# Substitutions in a minibinder against flavodoxin

The target is a flavodoxin from a Clostridiaceae bacterium: MRSAIYYYSLEGNTQKIAEKIAEGTQRDVCRLVAQRSYPKNGLKYFFGGMDVVLKRTPKLEPLTKRPETFDLIVLATPVWADSYAPAIRSFLKEHNLSGKKIILVATTSGGDAGKCFKAMKASLGESEVVGEYTVKSPVAENEKEANAVVEKIRKRLNE

The starting binder has 64 residues: NEKDKEMAEEFEEEFEELMDEAEEKYEDEEERKEFLEKAKELFEKFSKYLPNEVLDYFDEFFSN

Modelled complex:
Amino acid sequence: MRSAIYYYSLEGNTQKIAEKIAEGTQRDVCRLVAQRSYPKNGLKYFFGGMDVVLKRTPKLEPLTKRPETFDLIVLATPVWADSYAPAIRSFLKEHNLSGKKIILVATTSGGDAGKCFKAMKASLGESEVVGEYTVKSPVAENEKEANAVVEKIRKRLNE
Amino acid sequence: NEKDKEMAEEFEEEFEELMDEAEEKYEDEEERKEFLEKAKELFEKFSKYLPNEVLDYFDEFFSN
């Protein structure tokens, strides 16, 4: 079963989790890069949240690997405005994941990721979500818990 | 309707301008207060054309 990790990360937390999941493996790790950036100040959360509620689909830089070629996709996002990042919306709009197994990973500063997962599943159609995992951010301040979650994900990927 | 669609597109254009401005400005607390006043004026201008989710986020964002 071929698997890959697709993620969006603004501040590196989700990136760190994606890299930990793939560490020591041959799994592809593909960062989603939107062509629109956010300000580097406290206003980034305002603009990020507004993009979520406006349901924006920013243009993505070309992917190095097309998700259609994998049997299982790990899809990782920070939680923004109780939902998933706009780059993830663009990815889901541009690629049909029907028939694939999906693992959802959300990084959150303290909230529950349930609404985020619900929104992602609503966008996935007939895909089979086989796991939902939450990691508390900042990852650097929650490394023990983050590593335990990563270990669960890695075990799930090897099943 | 087409008018609501045109006004929503105009809002998105003005929102993009605010975002571009924020990349160049609004580094400290006083500058952020200026941004918030501009954002408030923008939302008031387009409020009847915006989804409730957008209006609710704005209210919630600035309540915390």

The site centres on a helical, largely hydrophobic stretch of the target that includes Leu43, Tyr45, Phe46, Phe47, Gly49, Met50, Val53 and Leu54. Neighbouring loops supply Arg36, Pro39, Asn41, Lys55, Arg56 and Ala81. The binder meets this surface mainly with helices 1 and 3.

All structures and effects here come from comparing computed models, not from measurement. Each step modifies the parent sequence, meaning the best design so far.

## Step 1: Phe62→Leu

Were the binder to take on Phe62→Leu, the predicted result would be a loss of binding. Phe62, in helix 3, rests against the target's Phe46. Leucine may replace that aromatic contact poorly, but the variant has no reliable pose to confirm this.

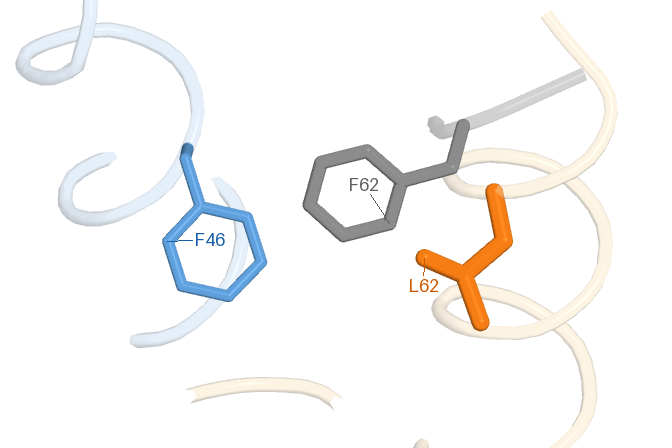
Phe62→Leu on the parent's pose beside target Phe46, with the old side chain gray, the new one orange and the target blue. Dashes in these pictures mark polar contacts in a single prediction; the description keeps to bonds found in a majority of the models.

## Step 2: Glu16→Arg and Phe62→Glu

With Glu16→Arg and Phe62→Glu, the binder is expected to bind about as tightly. Glu16, in helix 1, forms salt bridges with the target's Arg36 and Arg56. Neither new residue keeps a consistent contact, and the binder docks differently, so the tie says little about the original pose. The parent stays.

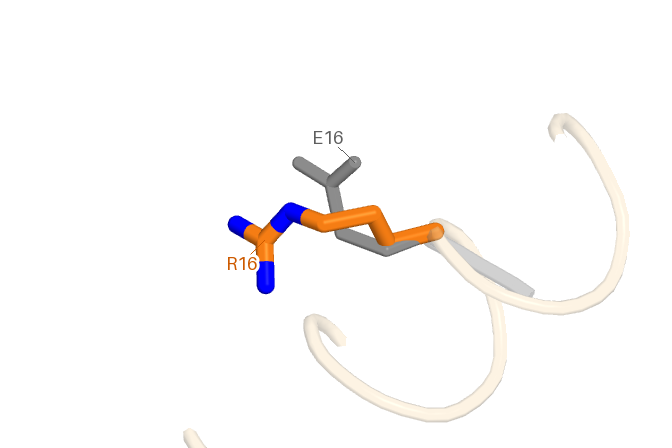
Glu16→Arg, with the old binder laid onto the new pose and no target residue close enough to draw.

## Step 3: Glu16→Asn and Phe35→Tyr

The Glu16→Asn, Phe35→Tyr variant is predicted to bind worse than the parent. Asparagine removes the charge facing the two arginines, while tyrosine adds a hydroxyl where helix 2 meets the target's Leu43, Phe46 and Phe47. Either could be costly, and no dependable pose emerges.

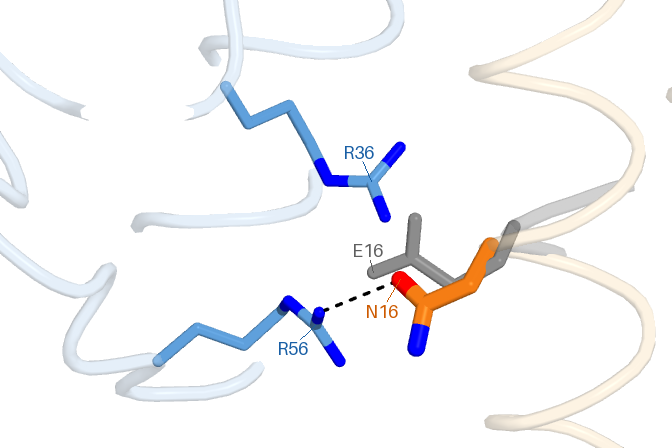
Glu16→Asn with target Arg36 and Arg56.

## Step 4: Glu53→Leu and Phe61→Tyr

When Glu53→Leu and Phe61→Tyr are introduced, modelled binding weakens. In the parent, these helix 3 residues touch the target's Val53 and its Tyr45 and Phe46, respectively. The variant's placement is uncertain, and the two effects cannot be separated.

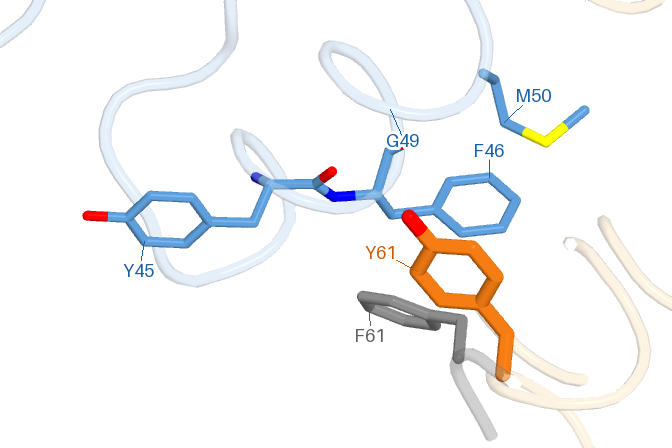
Phe61→Tyr on the parent's pose, with target Tyr45, Phe46, Gly49 and Met50.

## Step 5: Glu23→Lys and Phe62→Trp

Taking on Glu23→Lys and Phe62→Trp would bring a predicted loss of binding. Lysine reverses a helix 1 charge beside the target's Pro39, and tryptophan enlarges the ring against its Phe46. Repulsion or crowding is plausible, though the model offers no trustworthy pose.

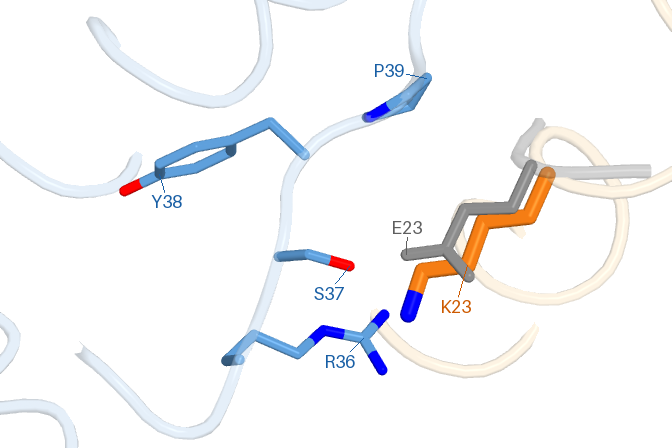
Glu23→Lys on the parent's pose, with target Arg36, Ser37, Tyr38 and Pro39.

## Step 6: Tyr57→Phe and Phe58→Ala

With Tyr57→Phe and Phe58→Ala, the binder is expected to bind more tightly. Phe57 gives up tyrosine's hydrogen bond to the backbone of target Tyr45 but keeps its packing against Phe46, Gly49, Met50, Val53 and Ala81. Ala58 only grazes target Phe46, where Phe58 packs fully.

Elsewhere, binder Met19 gains contact with Pro39, while binder Phe15, Asp20 and Tyr26 lose interactions with Leu54, Arg36 and Asn41, respectively. Less bulk may let helix 3 settle better, but neither substitution can be credited alone. Both enter the parent sequence.

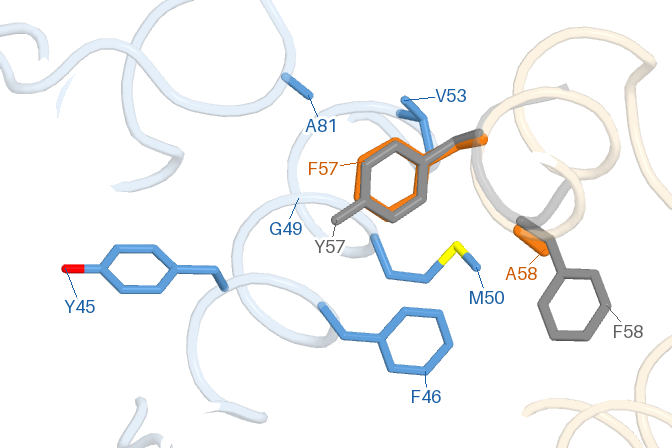
Tyr57→Phe and Phe58→Ala with target Tyr45, Phe46, Gly49, Met50, Val53 and Ala81.

## Step 7: Val54→Tyr

The Val54→Tyr variant is predicted to bind far worse. The binder's Val54 nestles among the target's Met50, Val53 and Leu54. A large ring probably cannot fit there, and the model no longer places the binder with confidence.

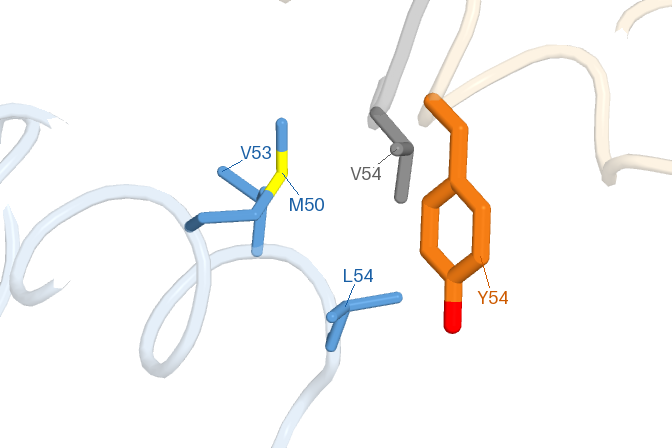
Val54→Tyr on the parent's pose, with target Met50, Val53 and Leu54.

## Step 8: Met19→Ile and Ala58→Lys

When Met19→Ile and Ala58→Lys are introduced, modelled binding is greatly weakened. Flexible Met19, in helix 1, lies against the target's Arg36, Pro39 and Phe47. Branched isoleucine may fit poorly, or lysine may bring unwelcome charge near target Phe46. No reliable pose distinguishes these possibilities.

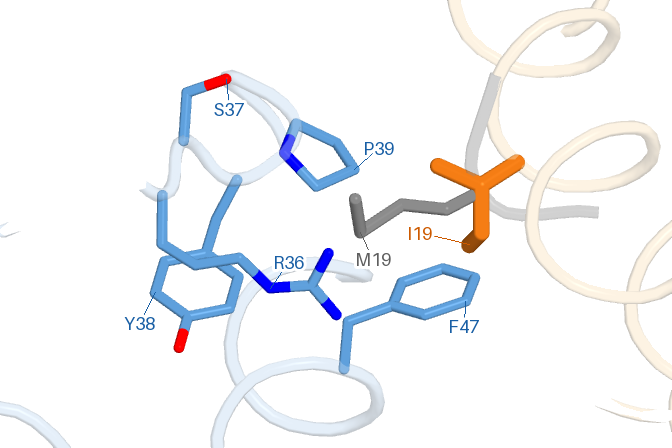
Met19→Ile on the parent's pose, with target Arg36, Ser37, Tyr38, Pro39 and Phe47.

## Step 9: Glu12→Arg and Phe57→Asn

Were the binder to take on Glu12→Arg and Phe57→Asn, the predicted result would be a large loss of binding. Glu12's salt bridge from helix 1 to target Arg56 disappears, as does Phe57's broad hydrophobic contact. The binder adopts another pose, with Arg12 against Phe46 and Asn57 against Pro39 and Phe47. Both changes plausibly undermine the original docking.

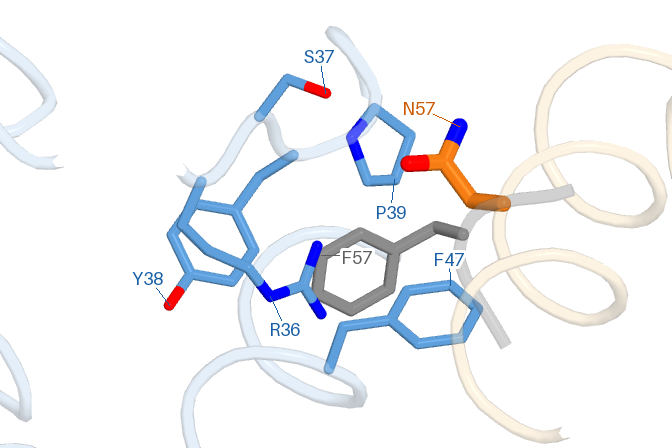
Phe57→Asn, with the old binder laid onto the new pose, near target Arg36, Ser37, Tyr38, Pro39 and Phe47.

## Step 10: Met19→Trp and Ala22→Met

With Met19→Trp and Ala22→Met, the binder is expected to bind less tightly. Trp19 reaches the target's Tyr38 and Asp51 but leaves Pro39. Met22, one helical turn along, reaches Leu43 but loses alanine's backbone hydrogen bond to Asn41. Binder Asp20 and Glu23 gain salt bridges to Arg36, while Phe57 loses Ala81. Added contacts need not mean a better fit.

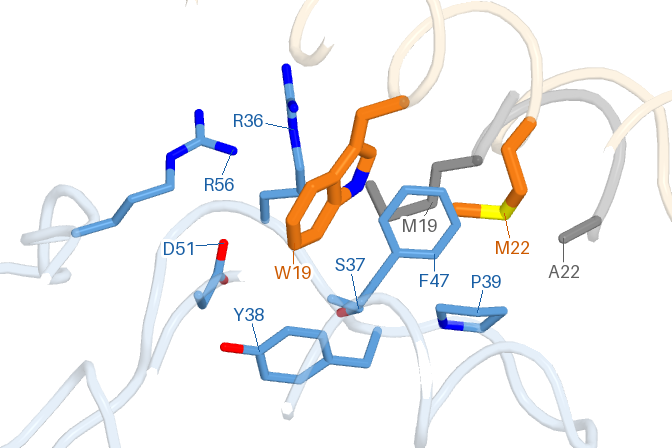
Met19→Trp and Ala22→Met with target Arg36, Ser37, Tyr38, Pro39, Phe47, Asp51 and Arg56.

## Step 11: Ala22→Ile

The Ala22→Ile variant is predicted to bind worse. Isoleucine keeps contact with target Phe47 and adds Leu43, but loses Pro39 and the backbone hydrogen bond to Asn41. As with methionine, bulk here may hold helix 1 away from the target's loop.

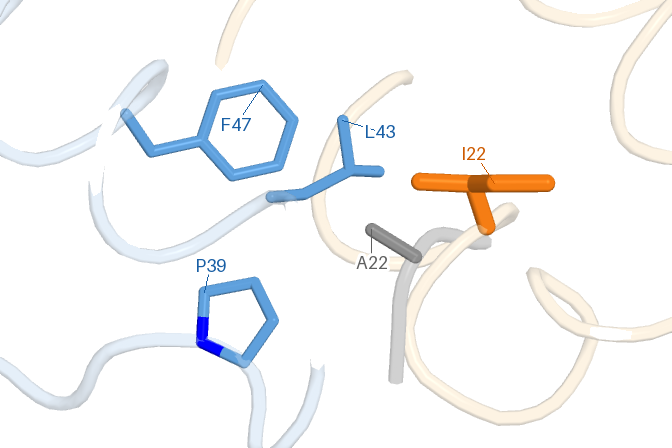
Ala22→Ile with target Pro39, Leu43 and Phe47.

## Step 12: Glu53→Leu

When Glu53→Leu is introduced alone, modelled binding weakens sharply and the pose becomes uncertain. In this parent, Glu53 both touches target Val53 and forms a salt bridge with Lys55. Leucine cannot pair with that lysine, which suggests that the charge matters here and may also bear on step 4.

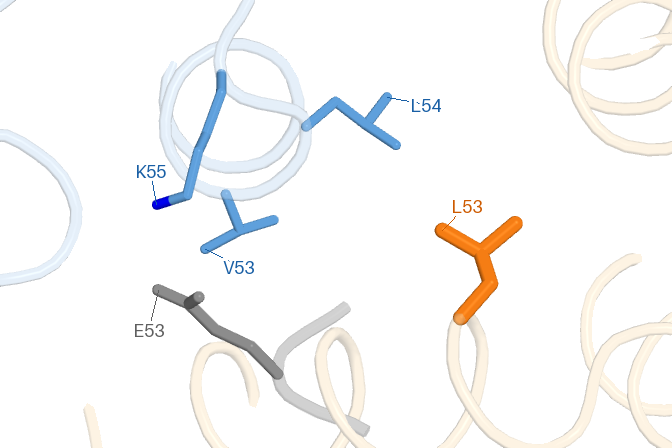
Glu53→Leu on the parent's pose, with target Val53, Leu54 and Lys55.

## Step 13: Phe15→Leu

Taking on Phe15→Leu would bring a predicted improvement in binding. Leucine keeps this helix 1 position's contacts with the target's Phe47 and Met50, and binder Phe11 now reaches Met50 too. The smaller hydrophobic side chain may let the helix sit more snugly. Leu15 is carried forward.

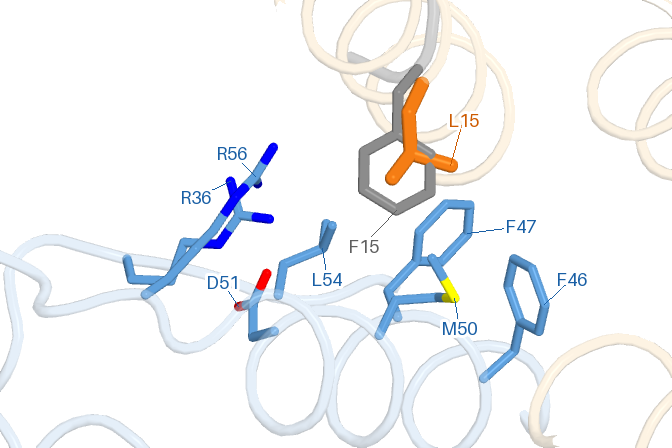
Phe15→Leu with target Arg36, Phe46, Phe47, Met50, Asp51, Leu54 and Arg56.

## Step 14: Glu12→His and Ala22→Gly

With Glu12→His and Ala22→Gly, the binder is expected to bind more tightly. His12 trades the salt bridge to target Arg56 for a hydrogen bond and adds packing against Leu54. Gly22 gives up contact with Pro39 and Phe47 but retains the backbone hydrogen bond to Asn41.

Binder Leu18 now meets Phe47 and Tyr26 meets Asn41, while Phe11 and Leu15 lose Met50 and Phe35 loses Phe46. This suggests a small resettling, to which either substitution could contribute. Both join the parent sequence.

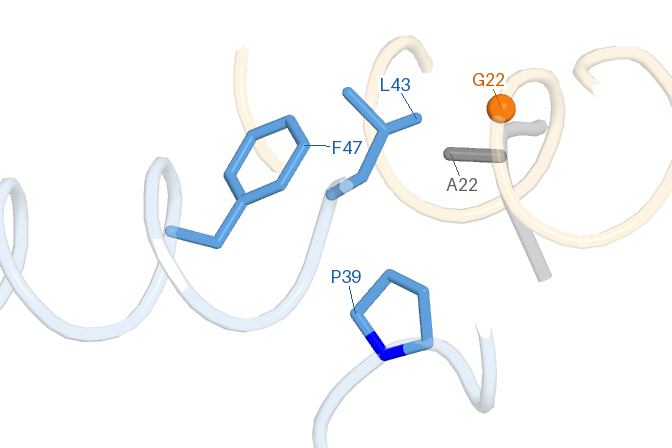
Ala22→Gly with target Pro39, Leu43 and Phe47.

## Step 15: Glu16→Asp and Met19→Asn

The Glu16→Asp, Met19→Asn variant is predicted to bind far worse. The pose shifts, and both new residues meet target Phe46, Asn19 by a hydrogen bond to its backbone. The salt bridges from position 16 vanish, along with His12's bond to Arg56. Aspartate keeps the charge but may be too short to reach the arginines.

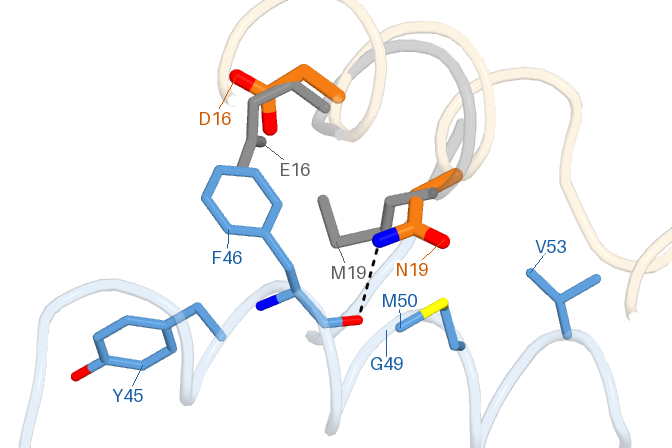
Glu16→Asp and Met19→Asn, with the old binder laid onto the new pose, near target Tyr45, Phe46, Gly49, Met50 and Val53.

## Step 16: Met19→Asn and Tyr26→Trp

When Met19→Asn and Tyr26→Trp are introduced, modelled binding is essentially unchanged, and the parent stays. Asn19 still touches the target's Pro39 and Phe47, and hydrogen bonds to Arg36 and the Ser37 backbone, though Glu16 loses its bridge to Arg36. Trp26, in a binder loop, keeps tyrosine's contacts with Asn41 and Leu43. Asparagine's tolerance here points toward Asp16 as the problem in step 15, unless Trp26 is compensating.

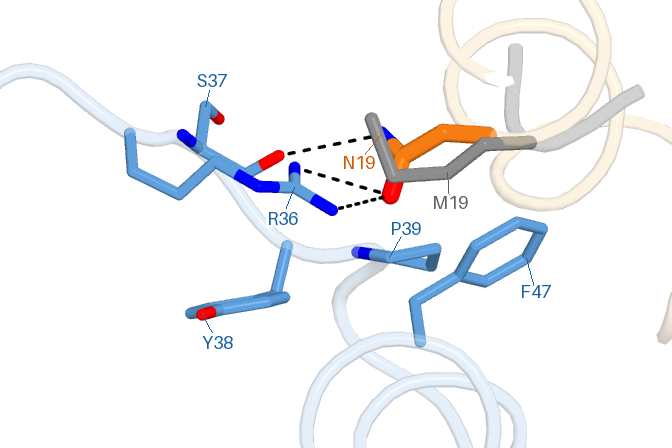
Met19→Asn with target Arg36, Ser37, Tyr38, Pro39 and Phe47.

## The final design

The best design comes from step 14 and carries Glu12→His, Phe15→Leu, Ala22→Gly, Tyr57→Phe and Phe58→Ala. It has a confidently modelled interface and is predicted to bind far better than the start.

Its sequence is: NEKDKEMAEEFHEELEELMDEGEEKYEDEEERKEFLEKAKELFEKFSKYLPNEVLDFADEFFSN

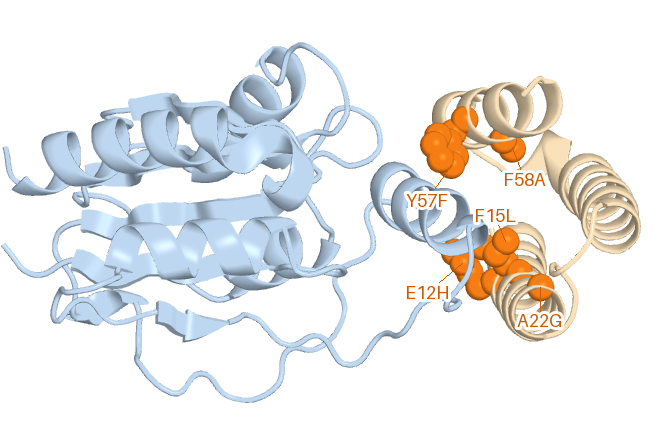
The final complex, with the target pale blue, the binder pale orange and the changed side chains as orange spheres.

## What this target wants

The predictions favor close hydrophobic packing over the target's Phe46, Phe47, Met50, Val53 and Leu54. On the binder, that means phenylalanine at 57, compact valine at 54 and leucine at 15, supported by Phe35, Phe43 and Phe61. Position 22 does best small, with its backbone bonded to target Asn41. Position 19 accommodates methionine or, alongside Trp26, asparagine.

Around the edge, the models favor partners for the target's basic residues: Glu16 for Arg36 and Arg56, Glu53 for Lys55, and His12 for Arg56. They argue against bulk at binder positions 22 and 54 and against leucine at 53 or 62. More tentatively, since these changes come in pairs, they also disfavor shortening Glu16 or putting a small polar residue at 57.